# A minibinder at the helix and strand of a fern ACT domain

A leucine near the start of a helix marks this site on the ACT domain-containing protein of Ceratopteris richardii. Next to it runs a strand in which valines alternate with polar residues. The binder is a 92-residue minibinder.

Target sequence: MNGHHGAAMPDDAQGRADYPVVEVTSMANRTWRVKIMCGTRPRMLQSLIEGIENAGLLLNHVDVSVREEIINLYVVGSLQDGDGIATTIEAATFRESLLQIIHNEMAI

Starting binder: SLDRALGLENAGDKKPIRKALQALFSNGERILKPDNFEEFKALLEEEAPEFPEYFRRKREEAAEKSGSPEEYRKQFSYSSILKEILAIYEEN

A model of the two together, with the target as the first chain:
Amino acid sequence: MNGHHGAAMPDDAQGRADYPVVEVTSMANRTWRVKIMCGTRPRMLQSLIEGIENAGLLLNHVDVSVREEIINLYVVGSLQDGDGIATTIEAATFRESLLQIIHNEMAI
Amino acid sequence: SLDRALGLENAGDKKPIRKALQALFSNGERILKPDNFEEFKALLEEEAPEFPEYFRRKREEAAEKSGSPEEYRKQFSYSSILKEILAIYEEN
């Protein structure tokens, strides 16, 4: 008779989820794709959107999903062409700036 | 009531809006893009009838700061509305 069930520890395997995830991809026509998966914090979404805009991107598309305290954020943004000054983004530096935002919010 | 005694009235206008946002975002795949943002606002208004009045008050506050109707309209760009919605969602 199997009537004794210890509390399952299902989160042992799931505790290996590697958060945060930040992917930045350069696309044609000065367009960038940003995909972020991270935990929730009081200013996390606000700070990430501000960070993306501060990099010079005008937001074309934003998709937000929050399930079980995990944020999935997908952004497509474009660099503005209108002032004649070439603005560029370096992918590694941009990715690191977003990771730094996440780490700062997680520490608070 | 007890909520009044504790000063919770200051957050009352935002609380139904925040609950609606929690429900909308919890099922994922909520697209907030410029060309169909009005659909998202309409869905939010169905879930939180308080949102139109809250948003109107924010527009009035912005008008006091802008000084012109044209700058007032710019303050209600997709980006500024998105950031306001996210601030409500994440506020306690």

All structures and binding effects here are computed, and none has been tested by experiment.

At the start, the binder's Phe25 and the loop from Arg30 to Pro34 follow the target strand from Val66 to Asn60. The binder's fifth helix, from Ser79 to Glu90, lies against target Leu45, Ile49 and Glu53. Each round edits the running best, and edits always refer to binder positions.

## The target strand and its flank

Round 1. With p.Tyr78Trp/p.Leu86Glu, predicted binding weakens sharply, and the variant has no reliable placement. Binder Tyr78 only grazes target Leu59, His61 and Val62, while binder Leu86 rests on target Leu45. A carboxylate against that leucine is probably costly, though the bulkier tryptophan may contribute.

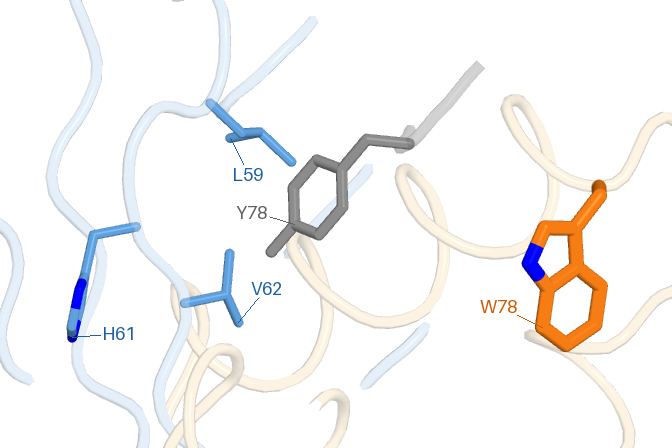
p.Tyr78Trp overlaid on the earlier pose near target Leu59, His61 and Val62, with the old side chain gray, the new one orange and target residues blue. Here and below, any dashes link polar atoms that lie close in one sampled model; only those that persist from model to model count as bonds in the text.

Round 2. The p.Glu29Val/p.Ile31Leu variant is predicted to engage the target more strongly than the running best, and replaces it. Binder position 29, previously without a steady contact, now forms a backbone hydrogen bond with target Val64. Position 31 trades packing on target Asp63 for a backbone bond with Val62, and binder Arg30 gains a salt bridge to that aspartate. Valine favors extended backbone, so the loop may pair more readily with the strand, but neither edit is isolated.

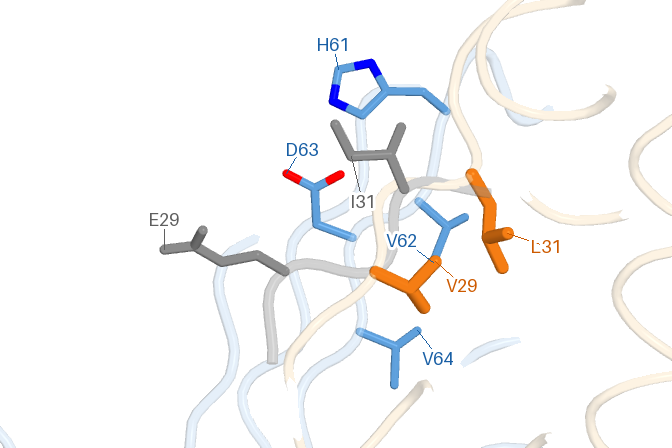
p.Glu29Val/p.Ile31Leu beside target His61, Val62, Asp63 and Val64.

Round 3. If the binder undergoes p.Ser26Gly/p.Leu31Ile, its complex is expected to form far less readily, and no dependable pose emerges. In the running best, binder Ser26 has a backbone hydrogen bond to target Arg67, and Leu31 has one to target Val62. Glycine's flexibility and isoleucine's branching near the backbone could each disturb this pairing.

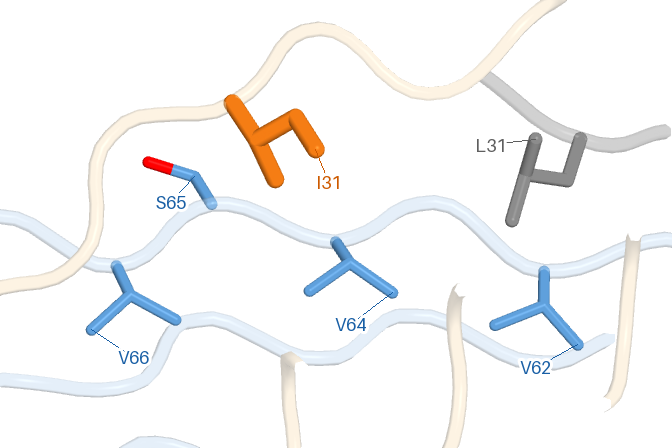
p.Leu31Ile overlaid on the earlier pose near target Val62, Val64, Ser65 and Val66.

## The patch around target Leu45

Round 4. Upon p.Phe25Met/p.Leu86Met, the modeled complex forms much less readily and has no settled arrangement. Binder Phe25 covers target Val64 and Val66, and Leu86 covers target Leu45 and Ile49. Methionine is also nonpolar, so the loss suggests that shape or rigidity matters at one or both positions.

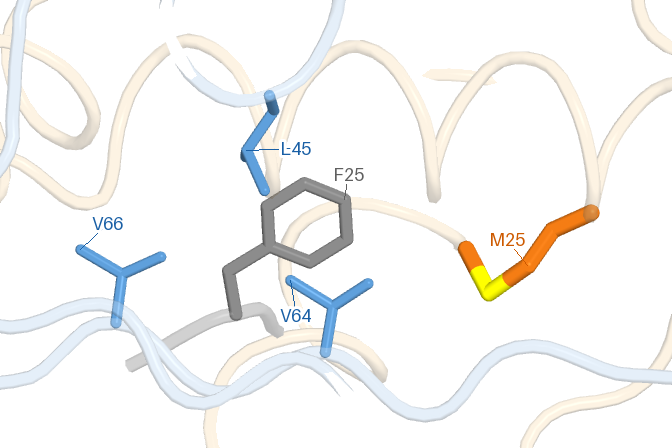
p.Phe25Met overlaid on the earlier pose near target Leu45, Val64 and Val66.

Round 5. With p.Leu86Ile/p.Glu90Trp, computed binding falls steeply and the binder's position becomes uncertain. Binder Glu90 hydrogen-bonds to the backbone of target Met44, Leu45 and Gln46, where a helix begins. Such a turn exposes amide groups that a carboxylate can cap and tryptophan cannot. That is a likely cause, although isoleucine also reshapes the packing on target Leu45 and Ile49.

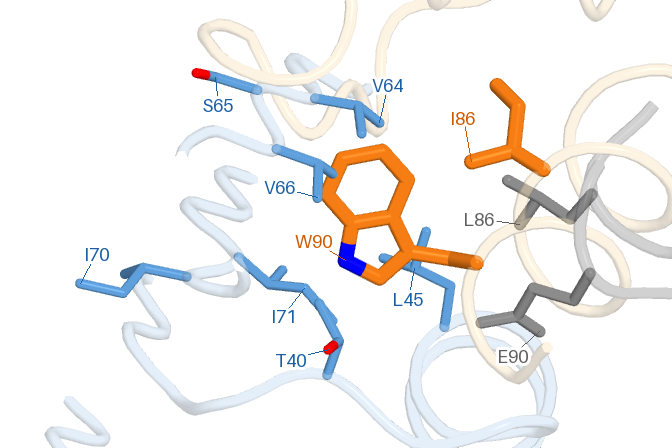
p.Leu86Ile/p.Glu90Trp overlaid on the earlier pose near target Leu45, Val64, Val66 and Ile71.

Round 6. The p.Pro16Lys/p.Leu86Phe variant engages the target more strongly in the prediction and becomes the running best. Binder Phe86 meets the same target residues as the leucine, Leu45 and Ile49, and its broad ring may cover them more fully. Position 16 makes no lasting contact in either form, but removing a proline could steady the binder's first helix.

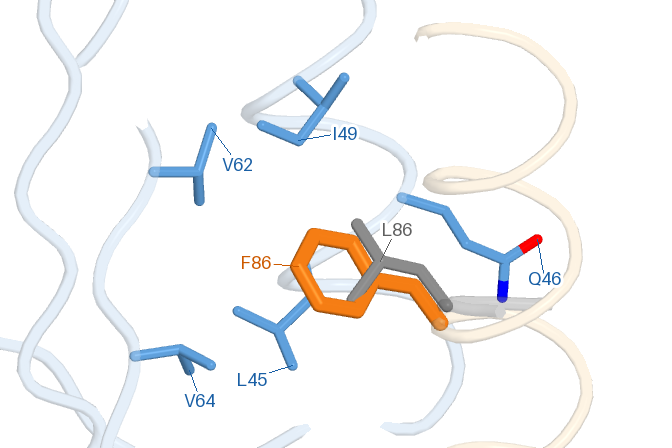
p.Leu86Phe among target Leu45, Gln46, Ile49, Val62 and Val64.

Round 7. If the binder undergoes p.Leu31Phe/p.Phe86Ile, the complex is predicted to form less readily. Binder Phe31 keeps the backbone bond and packing with target Val62, while Ile86 still touches target Leu45 and Ile49 and adds Gln46. These contacts do not explain the decline. Because a pose survives with Ile86, Trp90 becomes the stronger suspect in round 5.

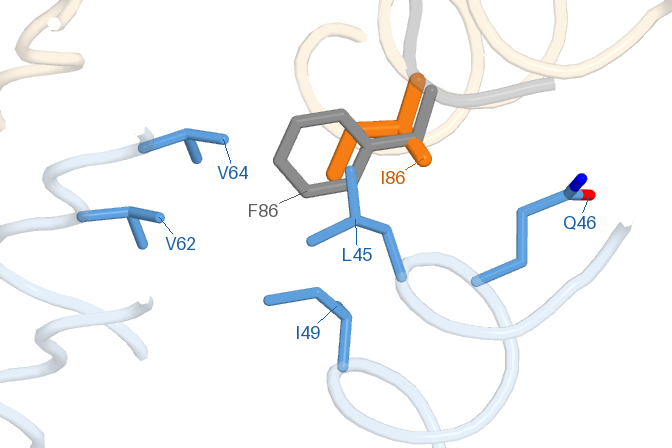
p.Phe86Ile among target Leu45, Gln46, Ile49, Val62 and Val64.

Round 8. Upon p.Leu82Lys/p.Phe86Met, predicted complex formation drops greatly, leaving no trustworthy pose. Binder Leu82 sits against target Ile49 and Val62, which offer nothing to offset a lysine's charge. Methionine also removes the ring over target Leu45 and Ile49, so either edit could be responsible.

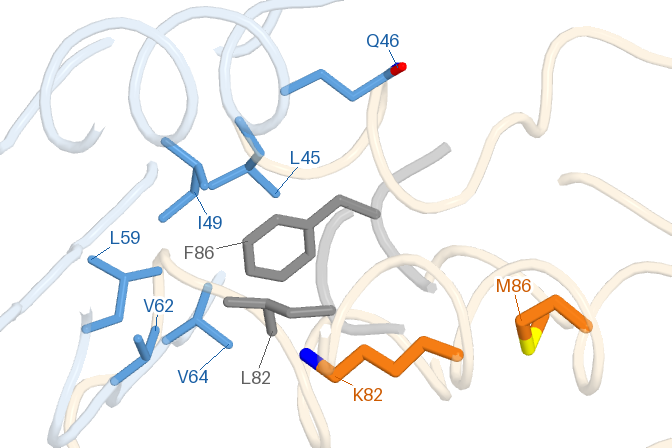
p.Leu82Lys/p.Phe86Met overlaid on the earlier pose near target Leu45, Ile49, Leu59 and Val62.

## The polar rim and the helix start

Round 9. With p.Leu32Ser/p.Pro34Gly, predicted binding improves, and both edits are carried forward. Binder Leu32 by now only brushes target Asn60 and His61, whereas serine packs against the histidine and hydrogen-bonds to it. A small hydroxyl seems suited to this polar spot. Position 34 has no steady contact before or after, but glycine may free the loop, where binder Lys33 gains a backbone bond with target Asn60.

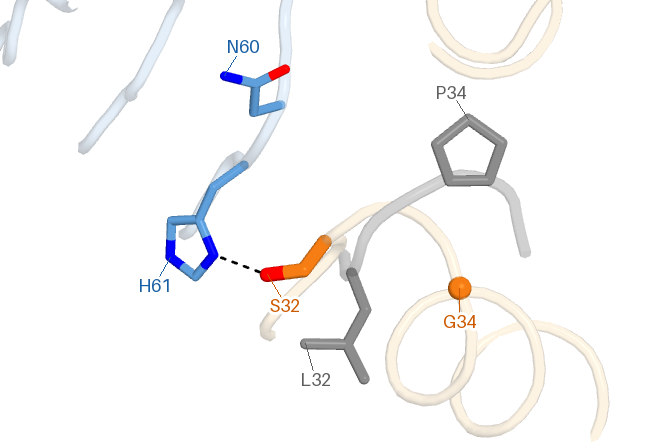
p.Leu32Ser/p.Pro34Gly beside target Asn60 and His61.

Round 10. The p.Phe86Tyr/p.Glu90Thr variant is expected to engage far less strongly than the running best, and its placement is unresolved. Binder Phe86 now lies on target Leu45, Ile49 and Val64, where an added hydroxyl may lack a partner. Threonine is uncharged and probably too short to reproduce Glu90's bonds to the start of the target helix.

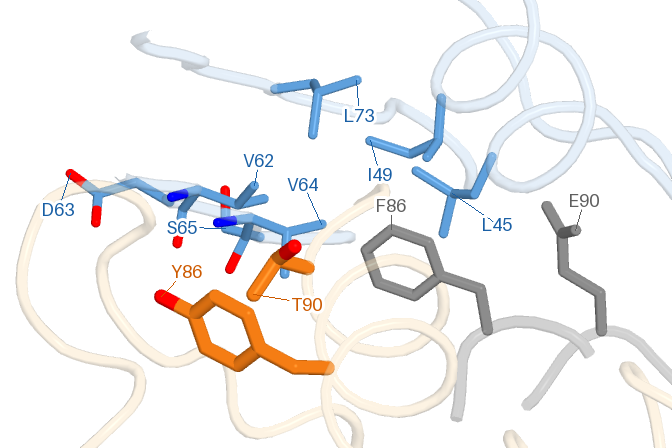
p.Phe86Tyr/p.Glu90Thr overlaid on the earlier pose near target Leu45, Ile49, Val62 and Val64.

Round 11. If the binder undergoes p.Ala42Lys/p.Ala87Asn, the modeled complex forms more readily, making this the running best. Binder Ala87 simply rests against target Gln46, while asparagine adds a hydrogen bond, as two amides readily can. Binder position 42 stays out of steady contact, so its share is unknown. Binder Leu31 now reaches target Val64 and Ser32 bonds to the backbone of target Val62, while Lys33 loses its backbone bond and Leu82 its packing on that valine.

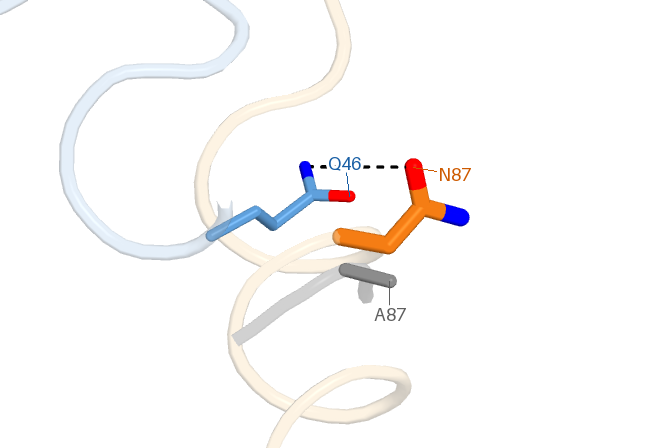
p.Ala87Asn beside target Gln46.

## The binder loop and the target strand

Round 12. Upon p.Leu31Ile/p.Tyr89Lys, the complex is predicted to form far less readily, with no credible docking. Binder Leu31 packs against target Val62 and Val64, and Tyr89 spans target Leu45 and Val66. Lysine puts a charge where a ring covers nonpolar surface, and isoleucine may fit the valines less well.

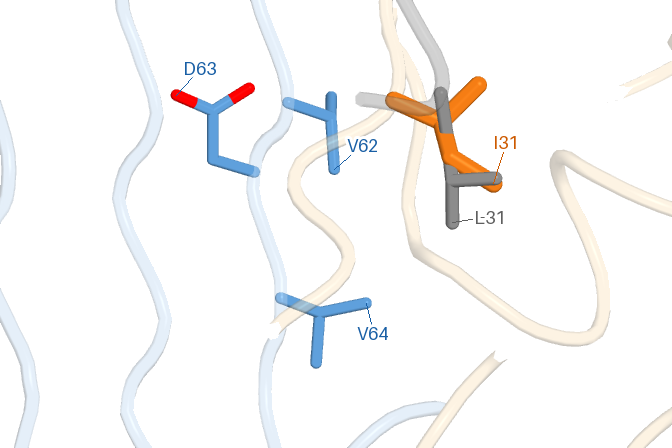
p.Leu31Ile overlaid on the earlier pose near target Val62, Asp63 and Val64.

Round 13. With p.Arg30Lys/p.Ser32Arg, computed binding weakens. Binder Lys30 still touches target Asp63 but lacks arginine's salt bridge. Arg32 stays against target His61 without serine's bond to the Val62 backbone. Binder Leu31 also loses target Val64, and Asn87 its bond to target Gln46, suggesting a small shift across the interface.

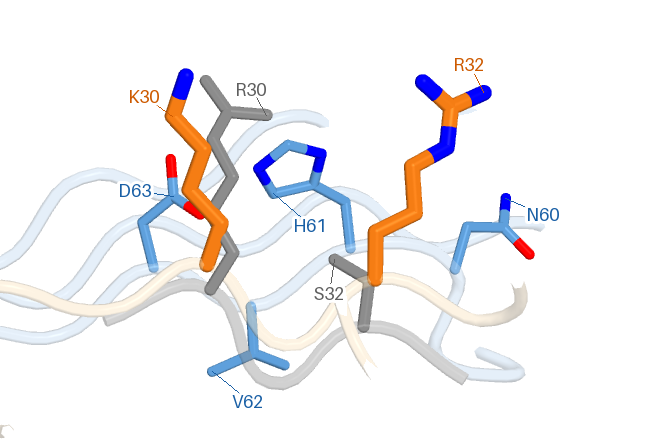
p.Arg30Lys/p.Ser32Arg beside target Asn60, His61, Val62 and Asp63.

Round 14. The p.Leu31Ile/p.Gly34Pro variant engages much less strongly in the prediction, and no pose is convincing. Binder Gly34 has no steady contact, so proline would presumably act by stiffening the loop that holds Leu31 on target Val62 and Val64. Both restored residues occur in the starting binder, so their cost probably depends on the loop's other edits.

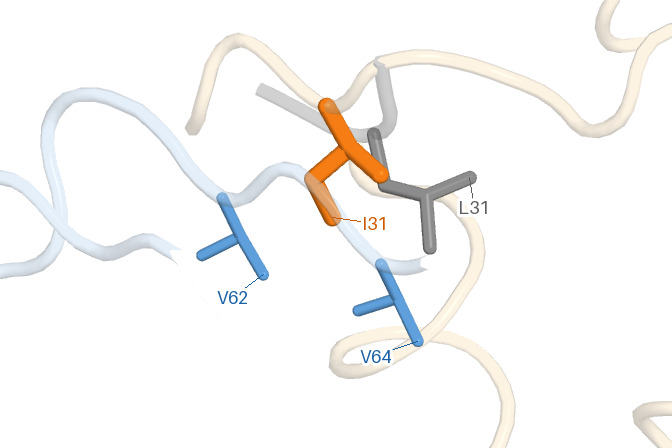
p.Leu31Ile near target Val62 and Val64.

Round 15. If the binder undergoes p.Arg30Lys/p.Asn87Ala, its complex is expected to form less readily. This time binder Lys30 keeps the salt bridge to target Asp63, so lysine can make that pair. Ala87 touches target Gln46 without a hydrogen bond, and binder Ser32 loses its bond to target Val62. These losses may outweigh new packing by binder Leu82 on target Val62 and Lys83 on target Glu53.

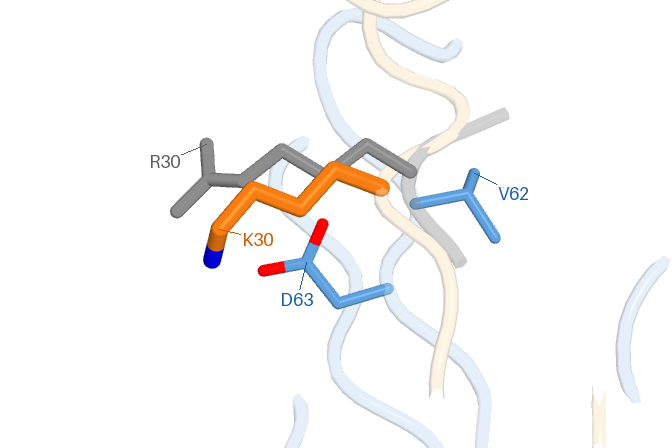
p.Arg30Lys beside target Val62 and Asp63.

Round 16. Upon p.Ser26Ala/p.Tyr78Phe, the modeled complex forms less readily. Binder position 26 only skims target Val66 and Arg67 in either form, while Phe78 keeps target Leu59 and adds His61. Despite gains elsewhere, including binder Lys33's backbone bond with target Asn60, Leu31 loses its packing on target Val62 and Val64, and Ser32 its bond to Val62. Removing one or both hydroxyls may shift how the loop sits.

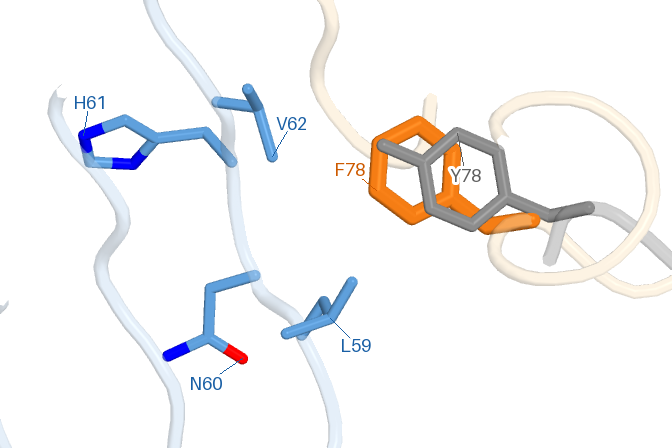
p.Tyr78Phe beside target Leu59, Asn60, His61 and Val62.

## Charges along the target helix

Round 17. With p.Tyr78Lys/p.Glu90Arg, predicted binding weakens drastically and the binder finds no clear position. Binder Tyr78 gives up its ring against target Leu59. Arginine at 90 cannot accept the backbone hydrogen bonds from target Met44, Leu45 and Gln46, and it brings positive charge near target Arg43 and the positive end of the helix.

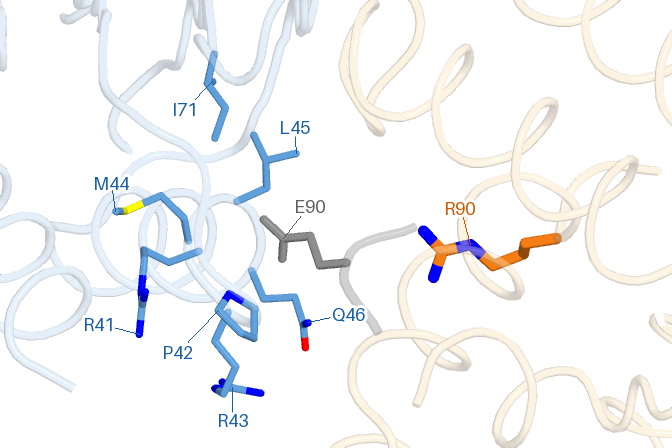
p.Glu90Arg overlaid on the earlier pose near target Arg41, Pro42, Arg43, Met44, Leu45 and Gln46.

Round 18. The p.Ser79Asp/p.Glu90Ile variant is predicted to engage far less strongly than the running best, without a reliable pose. Binder Ser79 hydrogen-bonds to target Glu53, which would probably repel an aspartate. Isoleucine has no polar group to cap the target helix, so both edits plausibly hurt.

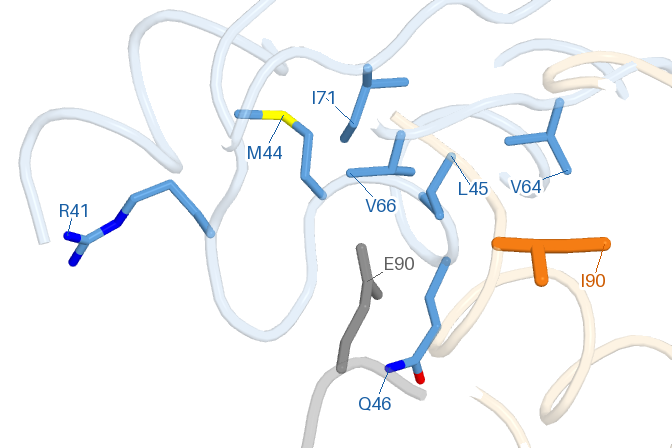
p.Glu90Ile overlaid on the earlier pose near target Arg41, Met44, Leu45 and Gln46.

## What this target wants

The best design overall comes from round 11 and carries p.Pro16Lys/p.Glu29Val/p.Ile31Leu/p.Leu32Ser/p.Pro34Gly/p.Ala42Lys/p.Leu86Phe/p.Ala87Asn. Its predicted binding is far better than that of the start, and its interface is modeled with confidence.

Final binder: SLDRALGLENAGDKKKIRKALQALFSNGVRLSKGDNFEEFKKLLEEEAPEFPEYFRRKREEAAEKSGSPEEYRKQFSYSSILKEIFNIYEEN

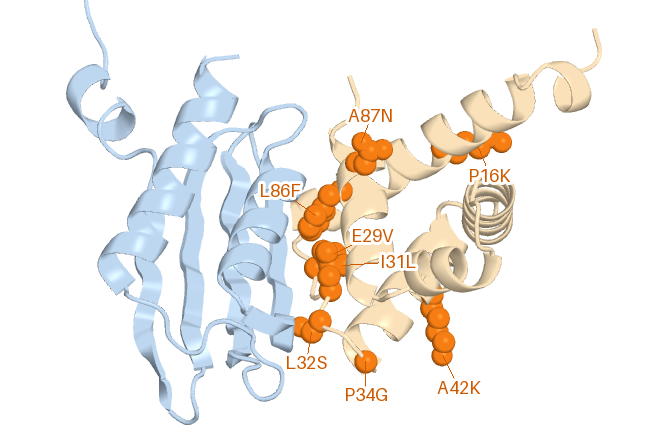
The whole final complex, with the target pale blue, the binder pale orange and side chains that differ from the start as orange spheres.

Every edit comes paired with another, so preferences at single positions are inferences. The predictions favor a glutamate at binder position 90 to cap the target helix at Met44, Leu45 and Gln46. Every variant that replaces it loses its pose. Beside it, they favor nonpolar cover for target Leu45, Ile49, Val64 and Val66, supplied by the rings of binder Phe25, Phe86 and Tyr89.

Along the target strand, they favor backbone pairing through binder Phe25, Val29 and Leu31, with Arg30 opposite target Asp63, a small polar Ser32 at target His61 and a flexible Gly34. At the rim, binder Asn87 suits target Gln46, Ser79 and Lys83 suit target Glu53, and Tyr78 covers target Leu59.

The predictions argue against charges at binder positions 78, 82, 86 and 89, an acid facing target Glu53, methionine or tyrosine in place of Phe86, and isoleucine at position 31 in the edited loop.